User: The target is MIP18 family-like domain-containing protein: MIEELSEENVRKILSVVKHPAIDRSLLDLGILKKITVEESRVIITLALPFSGIPKQIEDYLAHSVREPIKNLGYEVEVKTTVMNQEELQKFLAMEKEAWGI

The starting antibody Fv is: VH: QVQLVQSGAEVKKPGSSVKVSCKASGGGISAYFIHWVRQAPGQGLEYLGYIVQVIGLDNYNEKFKGRVTITADKSTSTAYMELSSLRSEDTAVYYCAREGFWGPHFGEEYWGQGTMVTVSS VL: DVVMTQSPLSLPVTLGQPASISCRSSQSLVNKYGDNLLYWFQQRPGQSPRRLIYKASIRASGVPDRFSGSGSGTDFTLKISRVEAEDVGVYYCMQSRQEPNTFGQGTKLEIK

Co-folded model of the target and the binder:
Amino acid sequence: MIEELSEENVRKILSVVKHPAIDRSLLDLGILKKITVEESRVIITLALPFSGIPKQIEDYLAHSVREPIKNLGYEVEVKTTVMNQEELQKFLAMEKEAWGI
Amino acid sequence: QVQLVQSGAEVKKPGSSVKVSCKASGGGISAYFIHWVRQAPGQGLEYLGYIVQVIGLDNYNEKFKGRVTITADKSTSTAYMELSSLRSEDTAVYYCAREGFWGPHFGEEYWGQGTMVTVSS
Amino acid sequence: DVVMTQSPLSLPVTLGQPASISCRSSQSLVNKYGDNLLYWFQQRPGQSPRRLIYKASIRASGVPDRFSGSGSGTDFTLKISRVEAEDVGVYYCMQSRQEPNTFGQGTKLEIK
């Protein structure tokens, strides 16, 4: 019997996924924007700080949120959008504060 | 202020290898794109490849057919480009450049001073 | 590989006059967000290259506003509204839409 997955459970699982260079989770950064749980699959929406970032970076971030949920046996769709101005300003403040490399 | 300081000029024989270093004097290298570009005398720019160490990503221009290896050492803030099986047409100035994790945004771009590699018999 | 073709390859200009450099790609440089993934670089004599423009039209930090980029898809233009002595050098376009990144041949700008 497969345990039912909720948005809150997915959010909790993904809350530990951190940016590779910023000492903050993708959730805190606002990159992990939206989680929708449907009967058989999970839809994750990432908000990127800019359009036209390198595809390799976009793919890396998508992979980082897909794999933990996929490993639980769910189908995962990752969608991307671009941050609005308010989200971007919050992100930039955190990046400046928590850049750890 | 960030500077990329490259190793000194080299004179090499055909068939040998060269390894050029690129040291960041500030800001590190592991979470950035470190690009390598070359320029033969009197010629245009030619792209070699890049590394983004923190995510284990590298890519090479297939023109070089596995002769190029790009690596990085986080502990010394130094990136390396090694070109093997040298030919006379590999004579060029080799540049490293650092670009931000998100690509060109916010204008954080730094270039090394260039390293002349001369391949002659 | 995406082929980038610049014209002219040599561009003599009178001080204070405008200059225009064309760059054409063999494939569209538009990504799924509608961005044109094209750079313009300047290389002054004896110096390393310097980024002028990214995403076809956005000036890099510290680049004077007399430089502007335009175009979309496969046809792109770099303009200098009033050429100054320090603008002498070679200008390159570069695409980052498909790996590997590829440069145009360069356009040598000279003061006549």

All structures and outcomes here are computed predictions, untested by experiment.

Numbering sequentially along each chain, what happens with VH glycine 100 to alanine plus VH phenylalanine 106 to glutamate?

Model: Predicted affinity is lower than for the starting design. In CDR-H3, Phe106 lies against target Phe50 and Leu92, whereas glutamate keeps only Phe50. VH position 100 makes no steady contact either way, but neighbouring VH Phe101 loses target His19 and Pro20. A charge may suit this hydrophobic patch poorly, or alanine may strain the loop; the pair cannot separate these effects.

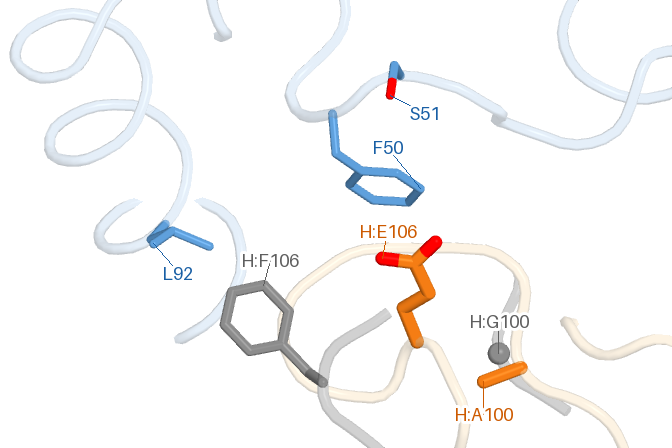
VH glycine 100 to alanine and phenylalanine 106 to glutamate, with old side chains gray, new ones orange, and target Phe50, Ser51 and Leu92 blue. Dashes in these pictures mark polar contacts in a single prediction; the text goes by what most predictions agree on, which may be fewer bonds.

User: What about VH phenylalanine 106 to tryptophan?

Model: This mutant underperforms the starting design in silico. Tryptophan also keeps target Phe50 and loses Leu92, while VH Phe101 again leaves target His19 and Pro20. Aromatic character alone seems insufficient, perhaps because the larger ring shifts the loop.

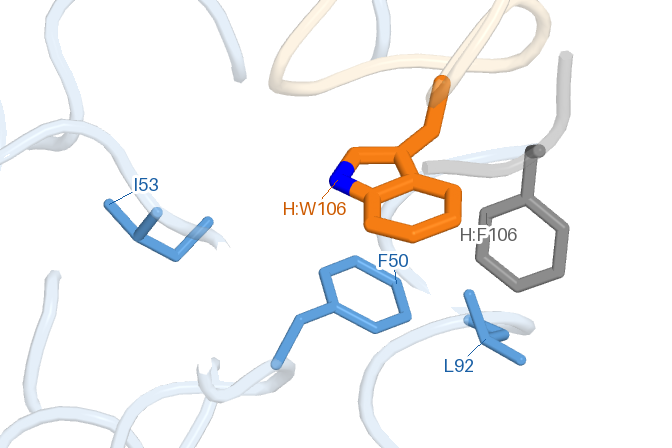
VH phenylalanine 106 to tryptophan, beside target Phe50, Ile53 and Leu92.

User: And VH phenylalanine 33 to tyrosine with VH phenylalanine 101 to aspartate?

Model: The modelled interaction gets much weaker. Originally, Phe33 in CDR-H1 covers target Pro54 and Ile57, and Phe101 in CDR-H3 meets target His19, Pro20 and Ile57. The mutant cannot be placed reliably, so its contacts are unknown. Burying aspartate's charge is a plausible cost, though neither mutation is isolated.

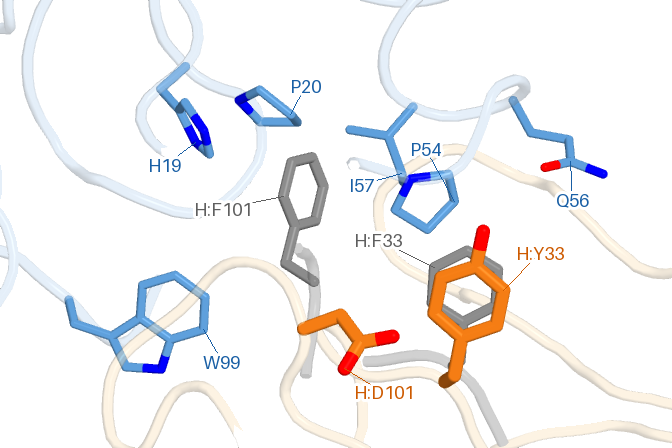
VH phenylalanine 33 to tyrosine and phenylalanine 101 to aspartate, with target His19, Pro20, Pro54 and Ile57.

User: How does VH histidine 105 to glycine fare?

Model: Its predicted affinity is lower. This CDR-H3 histidine rests on target Phe50 and hydrogen-bonds to the backbone of target Ser51. Glycine does neither, and may also loosen the loop.

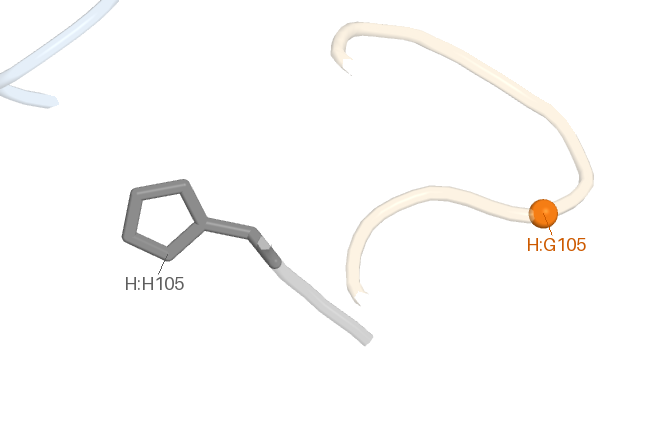
VH histidine 105 to glycine, with the old binder overlaid on the new pose and no target residue near enough to draw.

User: What does VL aspartate 35 to glycine do?

Model: It underperforms by a wide margin in silico. The CDR-L1 aspartate sits against a target loop, hydrogen-bonding to Ser51 and the backbone of Gly52. Glycine loses these contacts, and VH His105 loses its own bond to that loop, suggesting that the aspartate is a polar anchor.

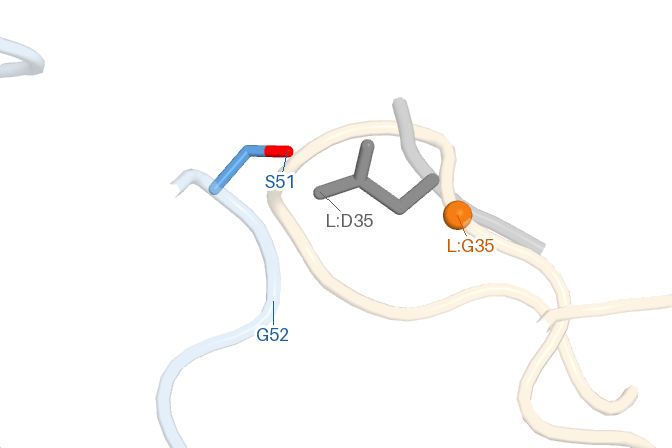
VL aspartate 35 to glycine, next to target Ser51 and Gly52.

User: Suppose VH tyrosine 32 to histidine accompanies VH phenylalanine 101 to valine?

Model: Predicted affinity is far lower. Tyr32 in CDR-H1 both leans on target Trp99 and hydrogen-bonds to it, while histidine only grazes it. Valine contacts target Pro54 and Ile57 but misses His19 and Pro20. Both smaller side chains give up contacts, so either could be responsible.

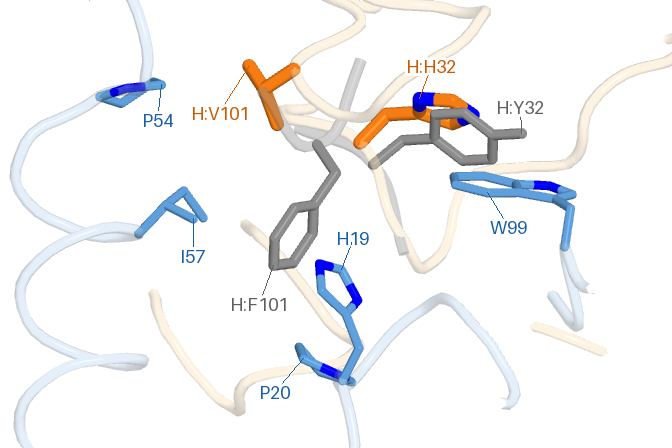
VH tyrosine 32 to histidine and phenylalanine 101 to valine, with target His19, Pro20, Ile57 and Trp99.

User: What about VL glutamate 99 to histidine?

Model: The modelled interaction gets stronger, and this mutant replaces the starting design as the current lead. The CDR-L3 glutamate hydrogen-bonds to target Gln56, whereas histidine has no lasting contact. That bond appears dispensable, but the contacts do not explain the gain.

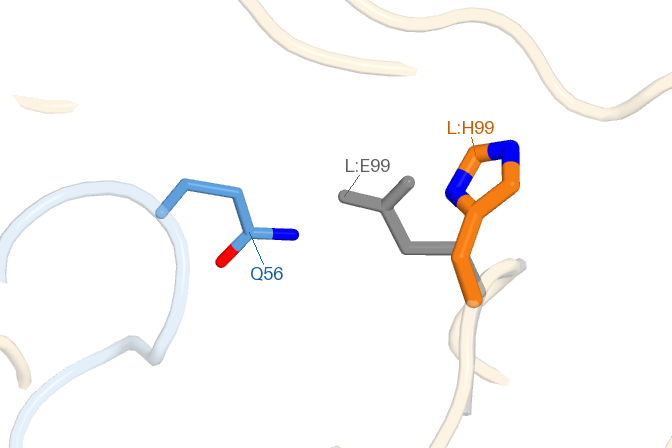
VL glutamate 99 to histidine, with target Gln56.

User: And adding VL asparagine 31 to aspartate?

Model: It outperforms the current lead in silico and is carried forward with VL His99. Both residues at this CDR-L1 position merely brush target Gly52, and VH His105 loses contact with target Gly52 and Ile53. Aspartate adds charge with little change in shape, so electrostatics may matter, but no new contact accounts for the result.

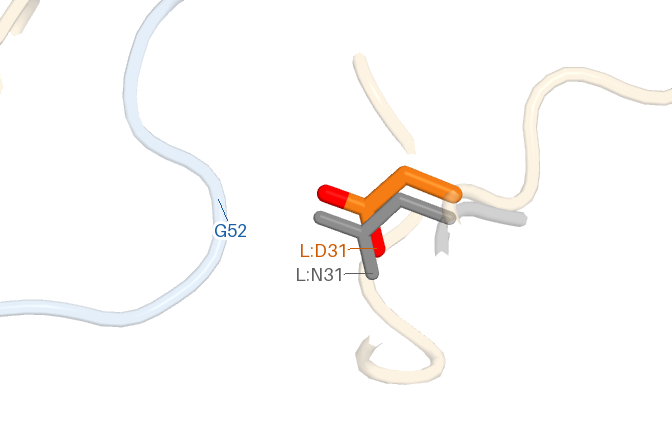
VL asparagine 31 to aspartate, near target Gly52.

User: How about VH isoleucine 55 to tryptophan?

Model: Predicted affinity falls far below that of the current lead. Ile55 in CDR-H2 touches target Pro20 and Tyr60, and tryptophan adds His19, Ile57 and Leu61. However, VH Phe101 loses target His19 and Pro20, and VH Tyr32 loses its hydrogen bond to target Trp99. The bulky ring probably gains its contacts by displacing better-placed neighbours.

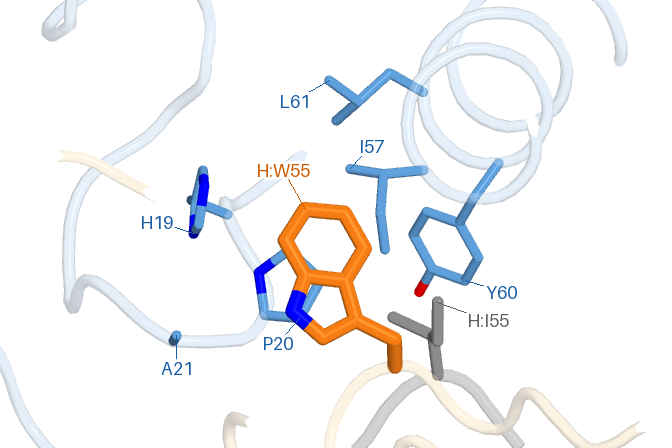
VH isoleucine 55 to tryptophan, among target His19, Pro20, Ile57, Tyr60 and Leu61.

User: What comes of VH phenylalanine 106 to glutamate with VL tyrosine 33 to phenylalanine?

Model: The modelled interaction becomes much weaker. Tyr33 in CDR-L1 contacts target Ser51 and Val82 and hydrogen-bonds to Glu58 and Thr80. Lacking the hydroxyl, phenylalanine makes neither bond and settles against target Gly52. The VH glutamate again misses target Leu92, so both mutations may contribute.

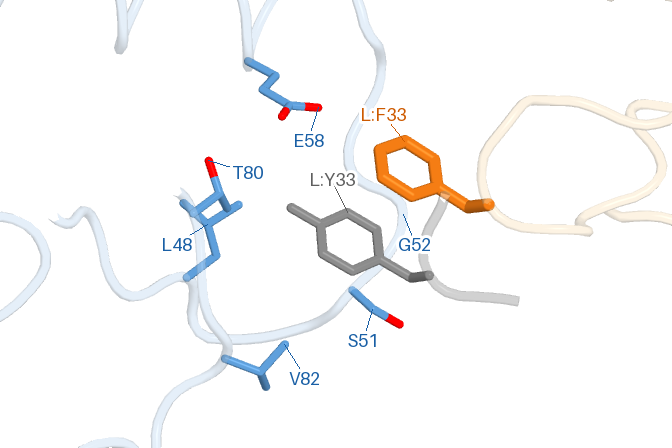
VL tyrosine 33 to phenylalanine, with target Ser51, Gly52, Glu58, Thr80 and Val82.

User: And VH phenylalanine 101 to leucine?

Model: It greatly underperforms the current lead in silico. Leucine retains target Ile57 but loses His19 and Pro20. As a single mutation, it suggests that hydrophobicity is not enough here, and that the ring's reach and flat face matter.

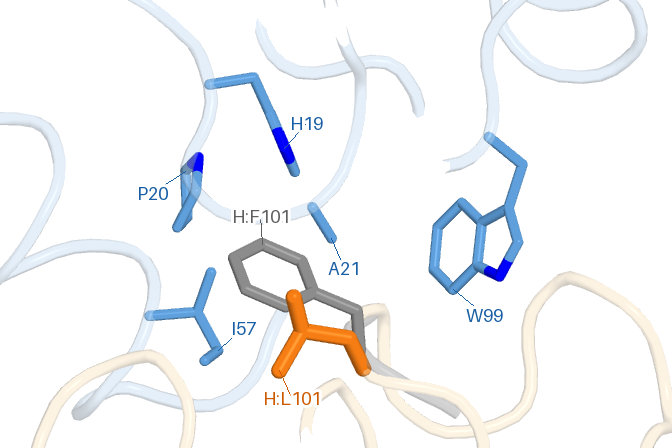
VH phenylalanine 101 to leucine, with target His19, Pro20 and Ile57.

User: What happens with VH glycine 27 to glutamate?

Model: Predicted affinity is lower. This CDR-H1 glycine just skims target Ile101, and glutamate makes no steady contact. So small a difference explains little, although the loop may need glycine's backbone freedom.

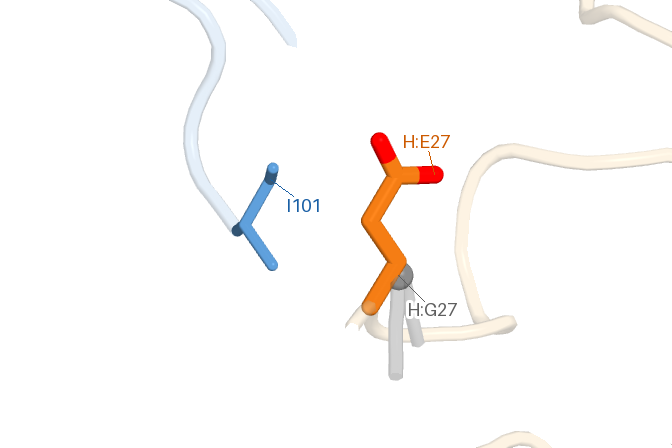
VH glycine 27 to glutamate, with target Ile101.

User: How does VL aspartate 31 to isoleucine compare?

Model: Predicted affinity is essentially unchanged, so the current lead keeps aspartate. Isoleucine sits more fully against target Gly52. Meanwhile, VL Lys32 trades its salt bridge with target Glu58 for a hydrogen bond to the backbone of target Thr80, and VL Tyr33 loses its bond to that threonine. Gains and losses may cancel, and a negative charge here seems unnecessary.

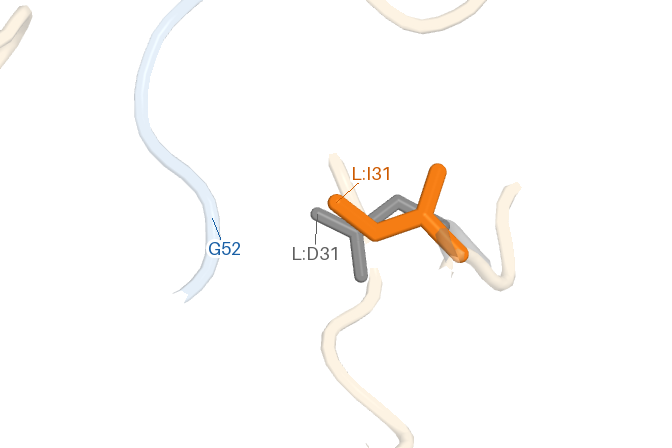
VL aspartate 31 to isoleucine, beside target Gly52.

User: What about VH tryptophan 102 to isoleucine?

Model: The modelled interaction gets far weaker. Trp102 in CDR-H3 nestles among target His19, Ile31, Pro49, Phe50, Ile53, Ile57, Leu61 and Phe91, and hydrogen-bonds to Glu95. With isoleucine, no dependable binding arrangement emerges. It cannot donate that side-chain bond and is probably too small for this largely hydrophobic pocket.

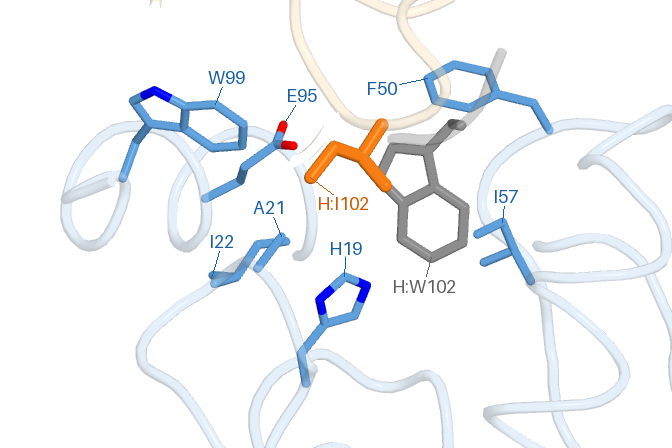
VH tryptophan 102 to isoleucine, with target His19, Phe50, Ile57 and Glu95.

User: And VH phenylalanine 33 to tryptophan together with VL tyrosine 33 to aspartate?

Model: Predicted affinity is higher, making this mutant the current lead. VH Trp33 keeps target Pro54 and Ile57 and extends to Gln56. VL Asp33 stays against target Ser51 and gains a hydrogen bond to the Gly52 backbone, but gives up target Val82 and the bonds to Glu58 and Thr80. It also sits near the like charge of target Glu58. Broader packing or the new bond may outweigh those costs, but neither mutation can be credited alone.

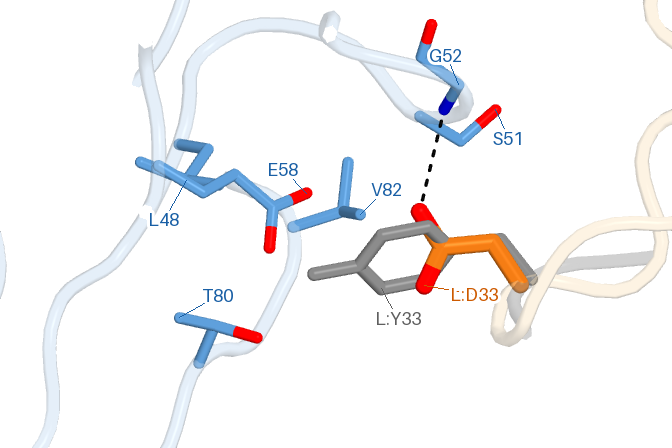
VL tyrosine 33 to aspartate, with target Ser51, Gly52, Glu58, Thr80 and Val82.

User: Which design is best overall?

Model: That latest lead, which far outperforms the starting design in silico: VH: QVQLVQSGAEVKKPGSSVKVSCKASGGGISAYWIHWVRQAPGQGLEYLGYIVQVIGLDNYNEKFKGRVTITADKSTSTAYMELSSLRSEDTAVYYCAREGFWGPHFGEEYWGQGTMVTVSS VL: DVVMTQSPLSLPVTLGQPASISCRSSQSLVDKDGDNLLYWFQQRPGQSPRRLIYKASIRASGVPDRFSGSGSGTDFTLKISRVEAEDVGVYYCMQSRQHPNTFGQGTKLEIK

It carries VH Trp33 with VL Asp31, Asp33 and His99, and its interface is predicted with confidence.

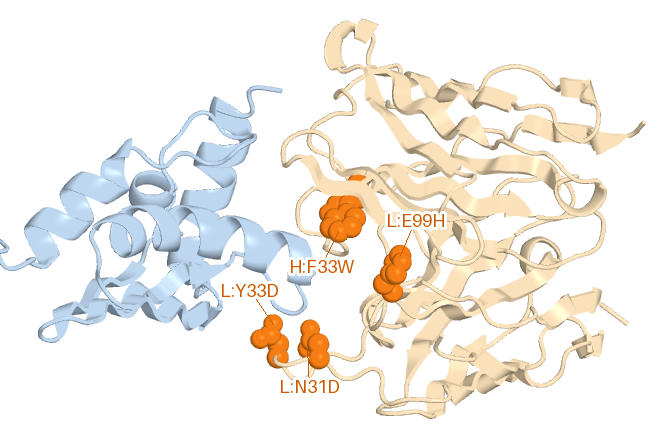
The whole final complex, with the target pale blue, the binder pale orange and side chains that differ from the start as orange spheres.

User: What does this target want from a binder?

Model: The predictions favor an aromatic core, with VH Trp102 filling the hydrophobic pocket and bonding to target Glu95, and VH Phe101 spanning target His19, Pro20 and Ile57. Around it, they favor a large ring at VH 33 over target Pro54 and Ile57, VH Tyr32 against target Trp99, and VH His105 against target Phe50. Phenylalanine remains preferred at VH 106, although it has no steady contact in the final complex.

The target's Ser51 and Gly52 suit polar partners, notably VL Asp35, joined by VL Asp33 and Lys55. At the edge, aspartate and isoleucine do equally well at VL 31, and histidine is favored over glutamate at VL 99.

The predictions argue against shrinking the core aromatics, replacing hydrogen-bonding residues with glycine, putting glutamate at VH 27, or crowding VH 55 with tryptophan. Extra contacts at one position can come at the expense of the core.